# Side chains at an interface: a minibinder and an archaeal TIM barrel

The starting design, a 77-residue minibinder, laid its first strand alongside a target strand and its first helix against a target helix. The target was an archaeal xylose isomerase-like TIM barrel domain-containing protein.

Target: MIVHPAELPKTIEMSFVDAVEFCRRRNLEVARELSKAGEEYGVTISFENEYGLKFGCSPEDLIEIVQVNPDILGICFDVGHANIRQLNLVSFLKKISRFLTATHLHDNNGVSDEHLPPMMGSINWRELIIGFKEIGYSKPLILEVGSGKNYMTSLNRFEISRMVLDTLLGK

Starting design: GEFMRIVIQSDSREKALEFLKELARIALKHFGDDEEDVKNFMIVFRLDDDPDDDEDYWKPEEYFKKALKEAREELKR

Co-folded model of the target and the binder:
Amino acid sequence: MIVHPAELPKTIEMSFVDAVEFCRRRNLEVARELSKAGEEYGVTISFENEYGLKFGCSPEDLIEIVQVNPDILGICFDVGHANIRQLNLVSFLKKISRFLTATHLHDNNGVSDEHLPPMMGSINWRELIIGFKEIGYSKPLILEVGSGKNYMTSLNRFEISRMVLDTLLGK
Amino acid sequence: GEFMRIVIQSDSREKALEFLKELARIALKHFGDDEEDVKNFMIVFRLDDDPDDDEDYWKPEEYFKKALKEAREELKR
Repeated sequence: MIVHPAELPKTIEMSFVDAVEFCRRRNLEVARELSKAGEEYGVTISFENEYGLKFGCSPEDLIEIVQVNPDILGICFDVGHANIRQLNLVSFLKKISRFLTATHLHDNNGVSDEHLPPMMGSINWRELIIGFKEIGYSKPLILEVGSGKNYMTSLNRFEISRMVLDTLLGK
Repeated sequence: GEFMRIVIQSDSREKALEFLKELARIALKHFGDDEEDVKNFMIVFRLDDDPDDDEDYWKPEEYFKKALKEAREELKR
């Protein structure tokens, strides 16, 4: 008889708390192993905030992960995921600022992960770009804008998105 | 499926590709053969040592899928 690996707890509150702690411990163990591998192979690793996980959606979760080894581990700030969580993006950015190593910039309506060009959703891009300037973030701002219906539409979406960001940055 | 997406950055394609093999081993160790959990283990490459714009960002998934297949075969032994 094959033994199945996990029967999840059914009690609502204790099982939820235990599930969060299990996810936290799993992520920290993976982060330790990734950190060792990153040192060995000369790579750096940025952990991205999510919007549907038990652990890894808040600034505090990400900071705990990267403090395992901040020389190798950093934070990729996905502004779209934080917008779906209805978080204050500038507050999020300021909390993670000293660990910020990458960005995924795109827009959405605050409900679903649409990957729209900047200014086509609900994110306040002027406030967000000011926030990036205030923390002194000097690395390239990386877009994660979704593809259009064809190659030319996808190219235009990316080019327009870059132009919007450059305009907000003052070039 | 409860694992964050990661972005990998390196100044060397060769170093990054060797890291992917270790990454696959780590992913299988912690998530087993559950393909949904492993597929949610997202990888984005940024390579600094490629002199032209022909960067292979869209192909890290193919290299990682190959590394996963090889790591699975090793675990069966």

Binder Arg5, Val7 and Gln9 paired through their backbones with target Glu48, Ser46 and Thr44. Binder Ile6, Ile8, Phe19 and Ile26 covered a largely hydrophobic surface, flanked by salt bridges.

Every structure and outcome here is a computed prediction, not a laboratory measurement. Each trial mutated the running best; residues belong to the binder unless marked as the target's.

## 1. Phe3Val and Arg5Met

Phe3 touched target Val30, and Arg5 formed salt bridges with target Glu48 and Glu144. These mutations were predicted to weaken the interaction. The binder shifted toward the target's N-terminus, perhaps because methionine could not complement the acidic patch.

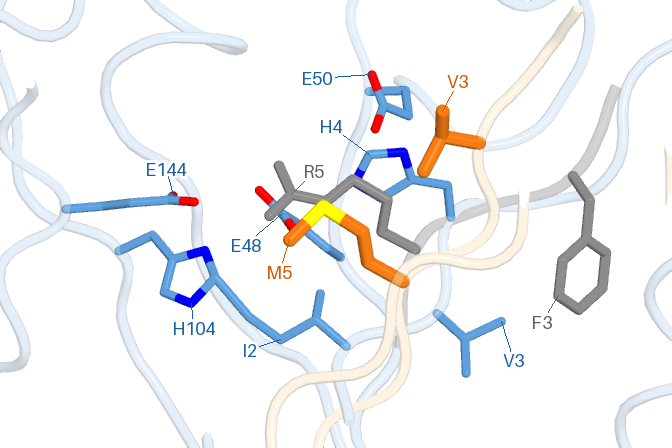
Arg5Met and Phe3Val near target His4, Glu48 and Glu144, with old side chains gray, new ones orange and target residues blue. Here and below, any dashes link polar atoms that lie close in one sampled model; only those that persist from model to model count as bonds in the text.

## 2. Phe19Ile and Leu23Met

Phe19 nestled among target Ala37, Gly38, Tyr41, Val43 and Ile45, while Leu23 grazed target Leu34. Following these mutations, predicted binding was far worse. No reliable placement emerged; isoleucine may have underfilled the ring's space.

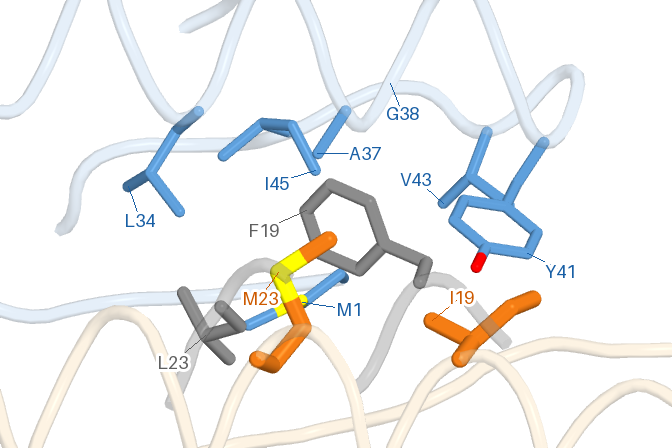
Phe19Ile and Leu23Met with target Leu34, Tyr41 and Ile45.

## 3. Ile6Leu and Phe31Tyr

Ile6 lay against target Ile45 and Phe47, and Phe31 brushed target Arg26. The pair made predicted binding stronger and was carried forward. Leu6 additionally reached target Leu34, and Tyr31 settled against target Arg26. Either closer fit could have helped.

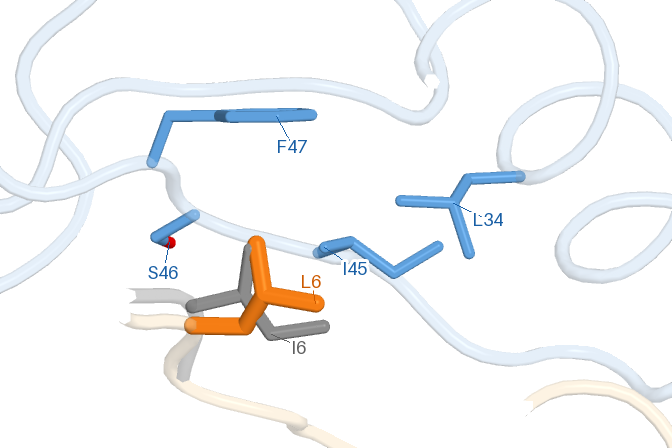
Ile6Leu with target Leu34, Ile45 and Phe47.

## 4. Gln9Phe and Ser10Tyr

Gln9 paired with target Thr44, and Ser10 touched target Val43. The computed outcome was strongly negative for binding. The binder had no convincing position, possibly because the rings crowded the strand's end.

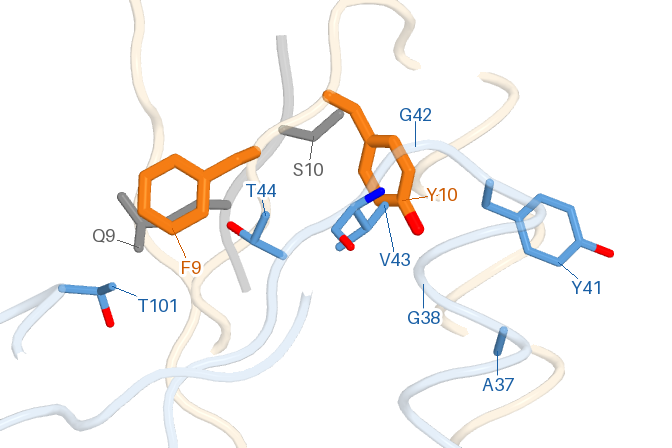
Gln9Phe and Ser10Tyr overlaid on the earlier pose, near target Val43 and Thr44.

## 5. Met4Leu and Asp49Gly

Met4 rested on target Phe47; Asp49 had no consistent partner. Versus the running best, the variant was predicted to bind about equally well, and was not kept. Leu4 touched target Phe47, Glu50, Leu53 and Gly56, apparently an adequate hydrophobic substitute, while Gly49 stayed uninvolved.

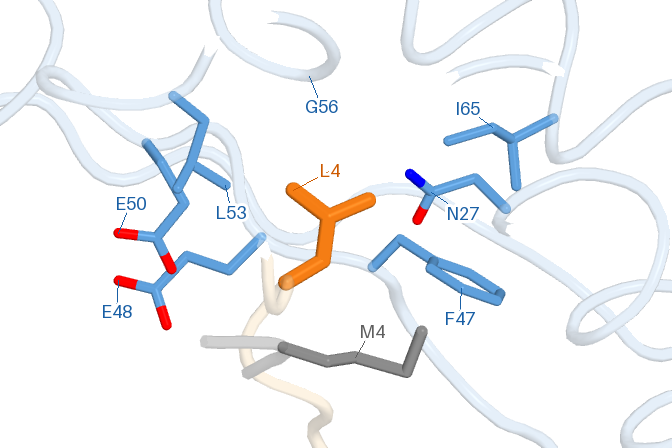
Met4Leu with target Phe47, Leu53 and Gly56.

## 6. Gln9Glu and Ser10Phe

The residues beside target Thr44 and Val43 changed again. The variant was expected to lose much of its affinity. Its placement was uncertain, and a bulky residue 10 was again a plausible cause, though the new charge might also have mattered.

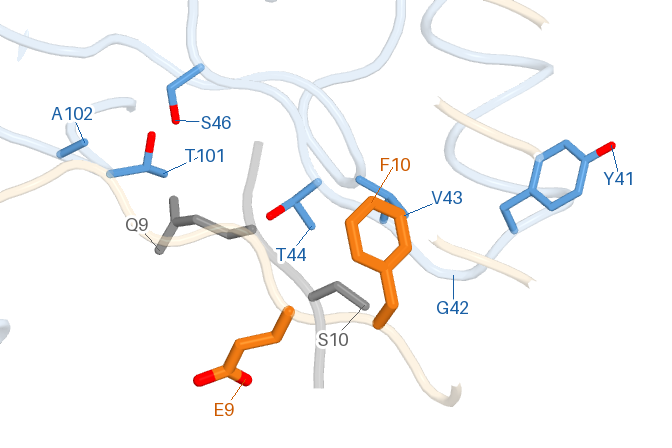
Gln9Glu and Ser10Phe overlaid on the earlier pose, near target Val43 and Thr44.

## 7. Arg5Lys and Ser10His

Arg5 bridged to target Glu48 and Glu144, and Ser10 adjoined target Val43. These mutations greatly weakened the modelled interaction. No dependable arrangement appeared. Lysine preserved the charge, so suspicion fell on its shorter reach or on another ring at position 10.

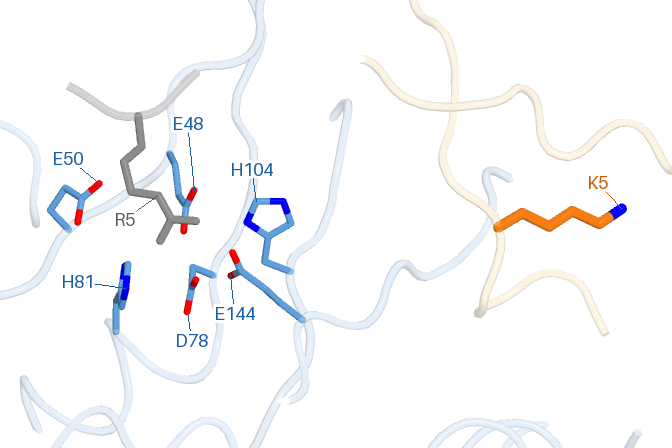
Arg5Lys overlaid on the earlier pose, near target Glu48 and Glu144.

## 8. Glu2Met and His30Arg

Glu2 formed a salt bridge with target Lys54, while His30 hydrogen-bonded to target Arg26 and Glu33. Following the mutations, computed binding was far worse. The binder found no clear position. Methionine removed a charge pair, and arginine may have fitted poorly beside target Arg26.

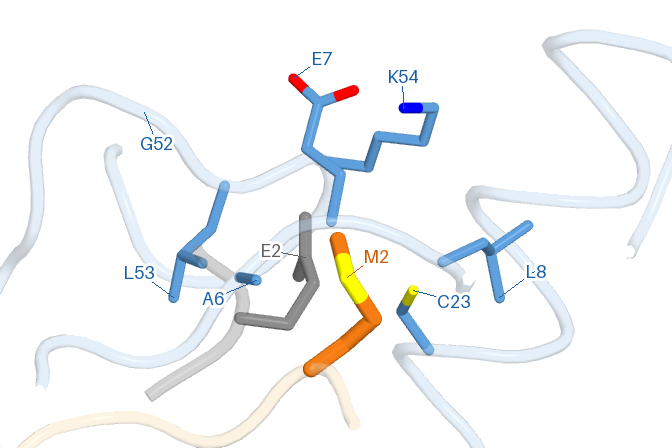
Glu2Met with target Cys23, Leu53 and Lys54.

## 9. Phe19Asp and Arg25Gln

Phe19 filled the patch around target Val43 and Ile45, and Arg25 paired with target Glu33. The mutations made predicted binding much weaker. No credible complex formed, probably because burying aspartate among nonpolar groups is costly.

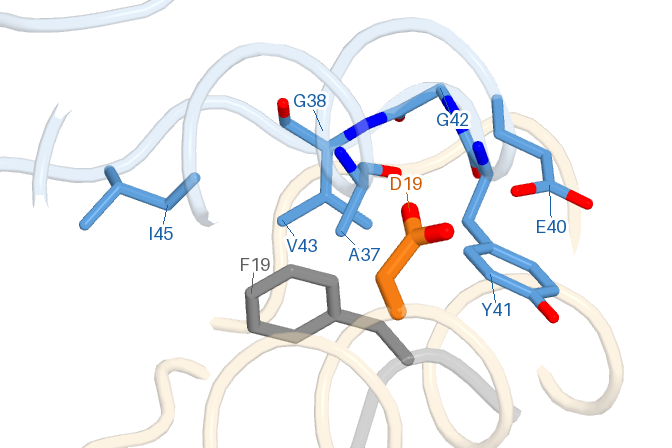
Phe19Asp overlaid on the earlier pose, near target Tyr41, Val43 and Ile45.

## 10. Val7Ala and Ile26Leu

Val7 paired with target Ser46 and touched target Cys76; Ile26 met target Glu33 and Leu34. The computed result was sharply negative for binding. The pose became unreliable. Alanine favors strands less than valine does, though reshaping residue 26 could also have hurt.

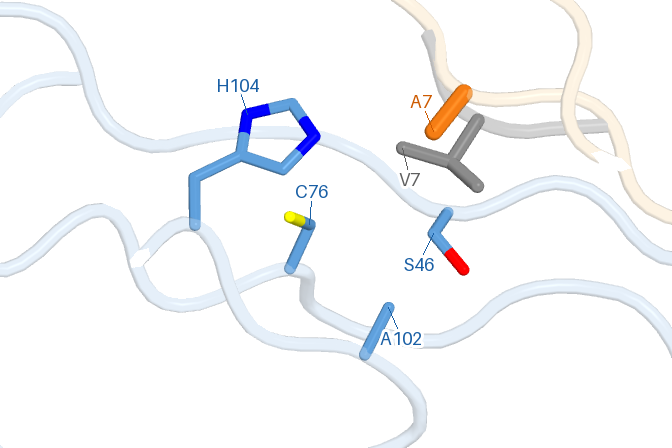
Val7Ala with target Ser46 and Cys76.

## 11. Ile8Leu and Gln9Asn

Ile8 contacted target Val43 and Ile45, next to Gln9's pairing with target Thr44. Versus the running best, the variant was predicted to be a far weaker binder. It lacked a trustworthy placement, perhaps because asparagine is a poor strand former.

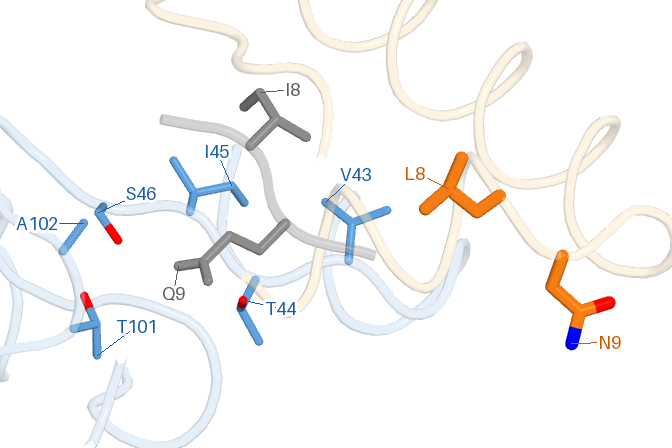
Gln9Asn and Ile8Leu overlaid on the earlier pose, near target Val43, Thr44 and Ile45.

## 12. Lys15Arg and Arg25His

Lys15 skimmed target Tyr41 and Val43, and Arg25 paired with target Glu33. The variant was expected to hold roughly the same affinity, and was not adopted. Arg15 hydrogen-bonded to the backbone of target Glu40 and Tyr41, while His25 lost the salt bridge. These effects may have cancelled, or both been minor.

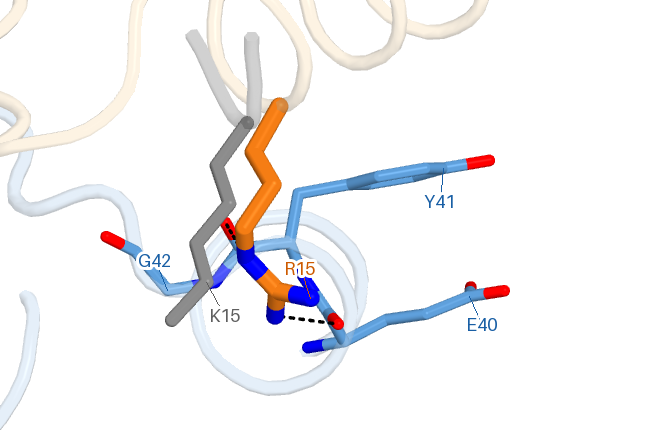
Lys15Arg with target Glu40 and Tyr41.

## 13. Phe3Ala and Arg46Met

Phe3 only brushed target Glu50 and Leu53, while Arg46 leaned on target Ile142. The mutations strengthened the predicted interaction and entered the running best. Ala3 grazed target Leu53, and Met46 had no lasting partner, so the contacts did not explain the gain.

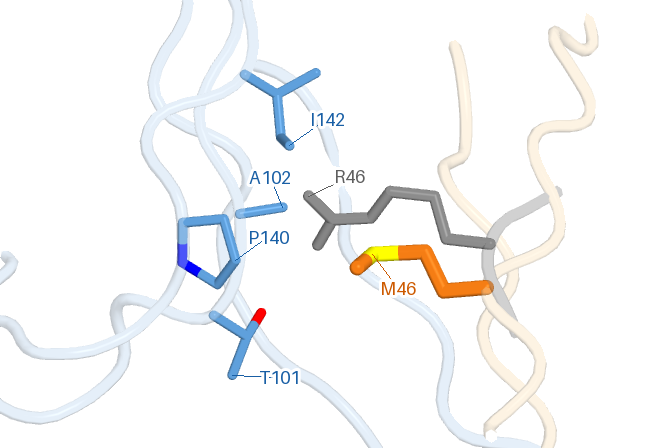
Arg46Met near target Ile142.

## 14. Glu2Trp and Met4Val

Glu2 held target Lys54, and Met4 reached target Phe47, Leu53, Gly56 and Ile65. Following these mutations, modelled binding was far worse. Trp2 lay instead on target Pro5 and Ala6, and Val4 scarcely met target His4. Losing the charge pair and shortening the hydrophobic side chain probably unseated this loop.

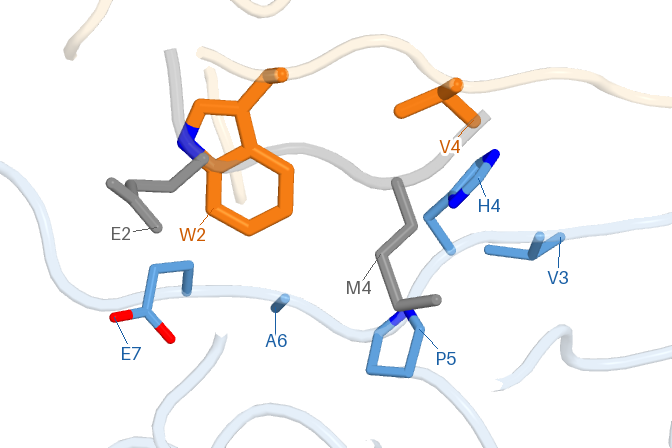
Met4Val and Glu2Trp near target His4, Pro5 and Ala6, with the old binder overlaid on the new pose.

## 15. Leu6Phe and Glu18Gln

Leu6 touched target Leu34, Ile45 and Phe47; Glu18 touched target Tyr41. The pair made little difference to predicted binding and was set aside. Both new residues kept those partners, suggesting room for a ring at position 6, although Arg5 lost its salt bridge with target Glu48.

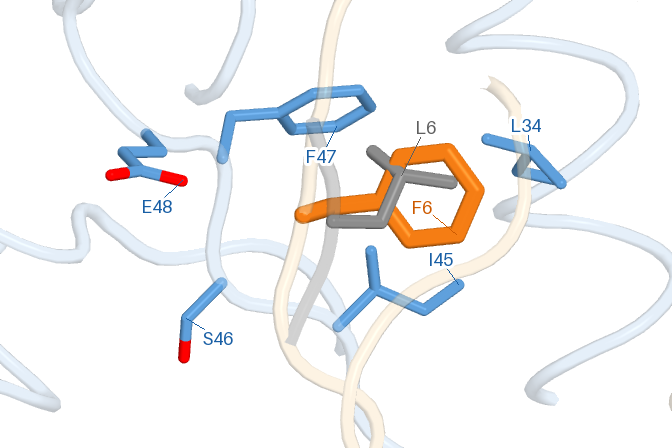
Leu6Phe with target Leu34, Ile45 and Phe47.

## 16. Ile8Leu and Glu18Lys

Ile8 now touched just target Val43, and Glu18 lay on target Tyr41. The computed outcome was strongly positive for binding, and both mutations were kept. Leu8 reached target Ile45 as well, and Lys18 stayed on target Tyr41, while Arg5's salt bridge with target Glu48 disappeared.

Better hydrophobic filling, or positive charge near target Glu40, may have helped. Leucine's acceptability here pointed to Gln9Asn as the likelier problem in trial 11.

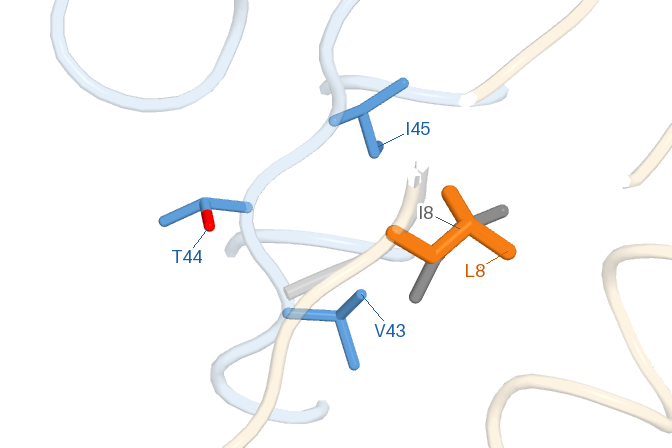
Ile8Leu with target Val43 and Ile45.

## 17. Glu2Arg and Leu23Ile

Glu2 paired with target Lys54, and Leu23 lightly touched target Leu34. Versus the running best, the variant was predicted to bind far more weakly. The binder sat differently, with Arg2 unpartnered and Ile23 on target Met1. Reversing the charge plausibly removed an anchor.

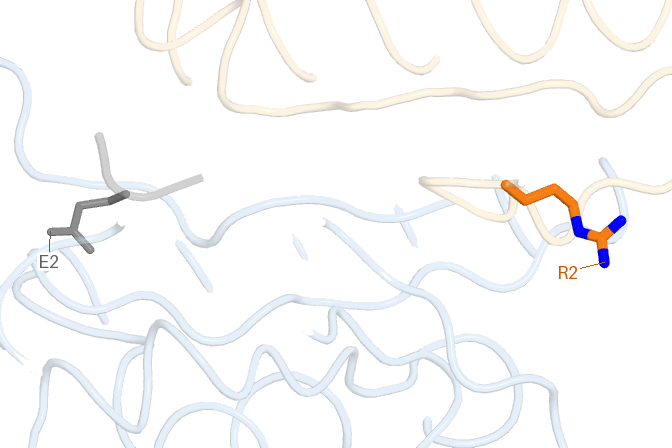
Glu2Arg, with the old binder overlaid on the new pose and no target residue near enough to draw.

## 18. Glu2Gly and Trp58Lys

Glu2 touched target Cys23 and bonded to target Lys54; Trp58 had no regular target contact. The variant was expected to lose affinity heavily. Gly2 made only a backbone hydrogen bond, to target Asn27, and Lys58 stayed off the target. The missing carboxylate was again suspect, though removing tryptophan might have disturbed the binder's fold.

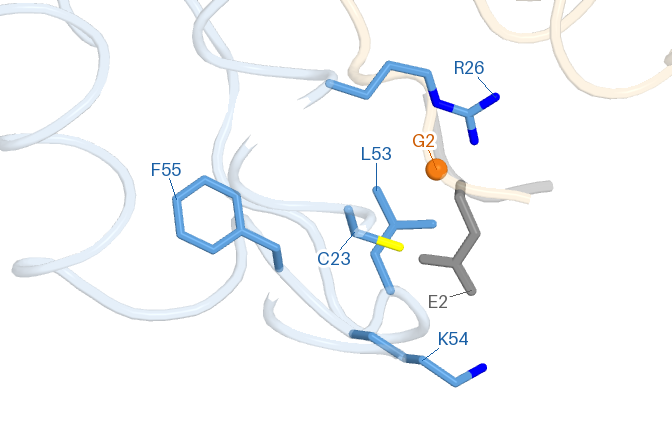
Glu2Gly with target Cys23 and Lys54.

## What the target wants

The best design came from trial 16 and carried Phe3Ala, Ile6Leu, Ile8Leu, Glu18Lys, Phe31Tyr and Arg46Met. Its interface was confidently modelled, and its predicted binding far exceeded the starting design's.

Final design: GEAMRLVLQSDSREKALKFLKELARIALKHYGDDEEDVKNFMIVFMLDDDPDDDEDYWKPEEYFKKALKEAREELKR

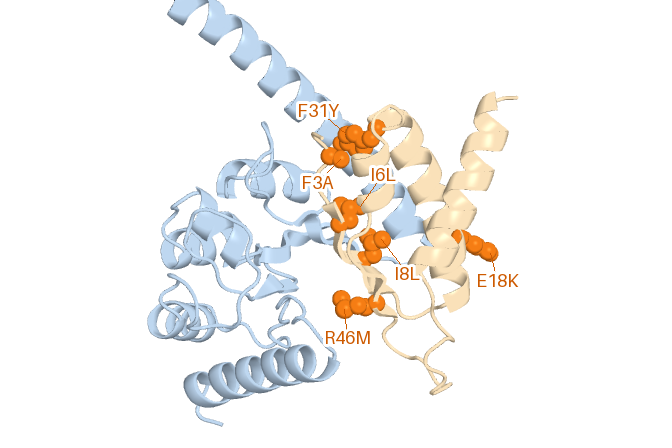
The final complex, with the target pale blue, the binder pale orange and side chains changed from the start as orange spheres.

Because mutations came in pairs, single-position lessons remained inferences. The predictions favored a strand paired through residues 5, 7 and 9, with Leu6, Leu8, Phe19 and Ile26 covering the nonpolar surface around target Leu34, Val43, Ile45 and Phe47. Position 4 accepted methionine or leucine, and position 6 tolerated phenylalanine.

Around that core, they favored Glu2 facing target Lys54, Lys18 on target Tyr41, Lys29 and His30 at target Glu33, and Tyr31 on target Arg26. Arg5 was best retained, although its salt bridges appeared dispensable.

The predictions disfavored variants that removed the acid at position 2, put rings at 10, replaced Phe19 with smaller or charged residues, or placed poorer strand formers at 7 or 9.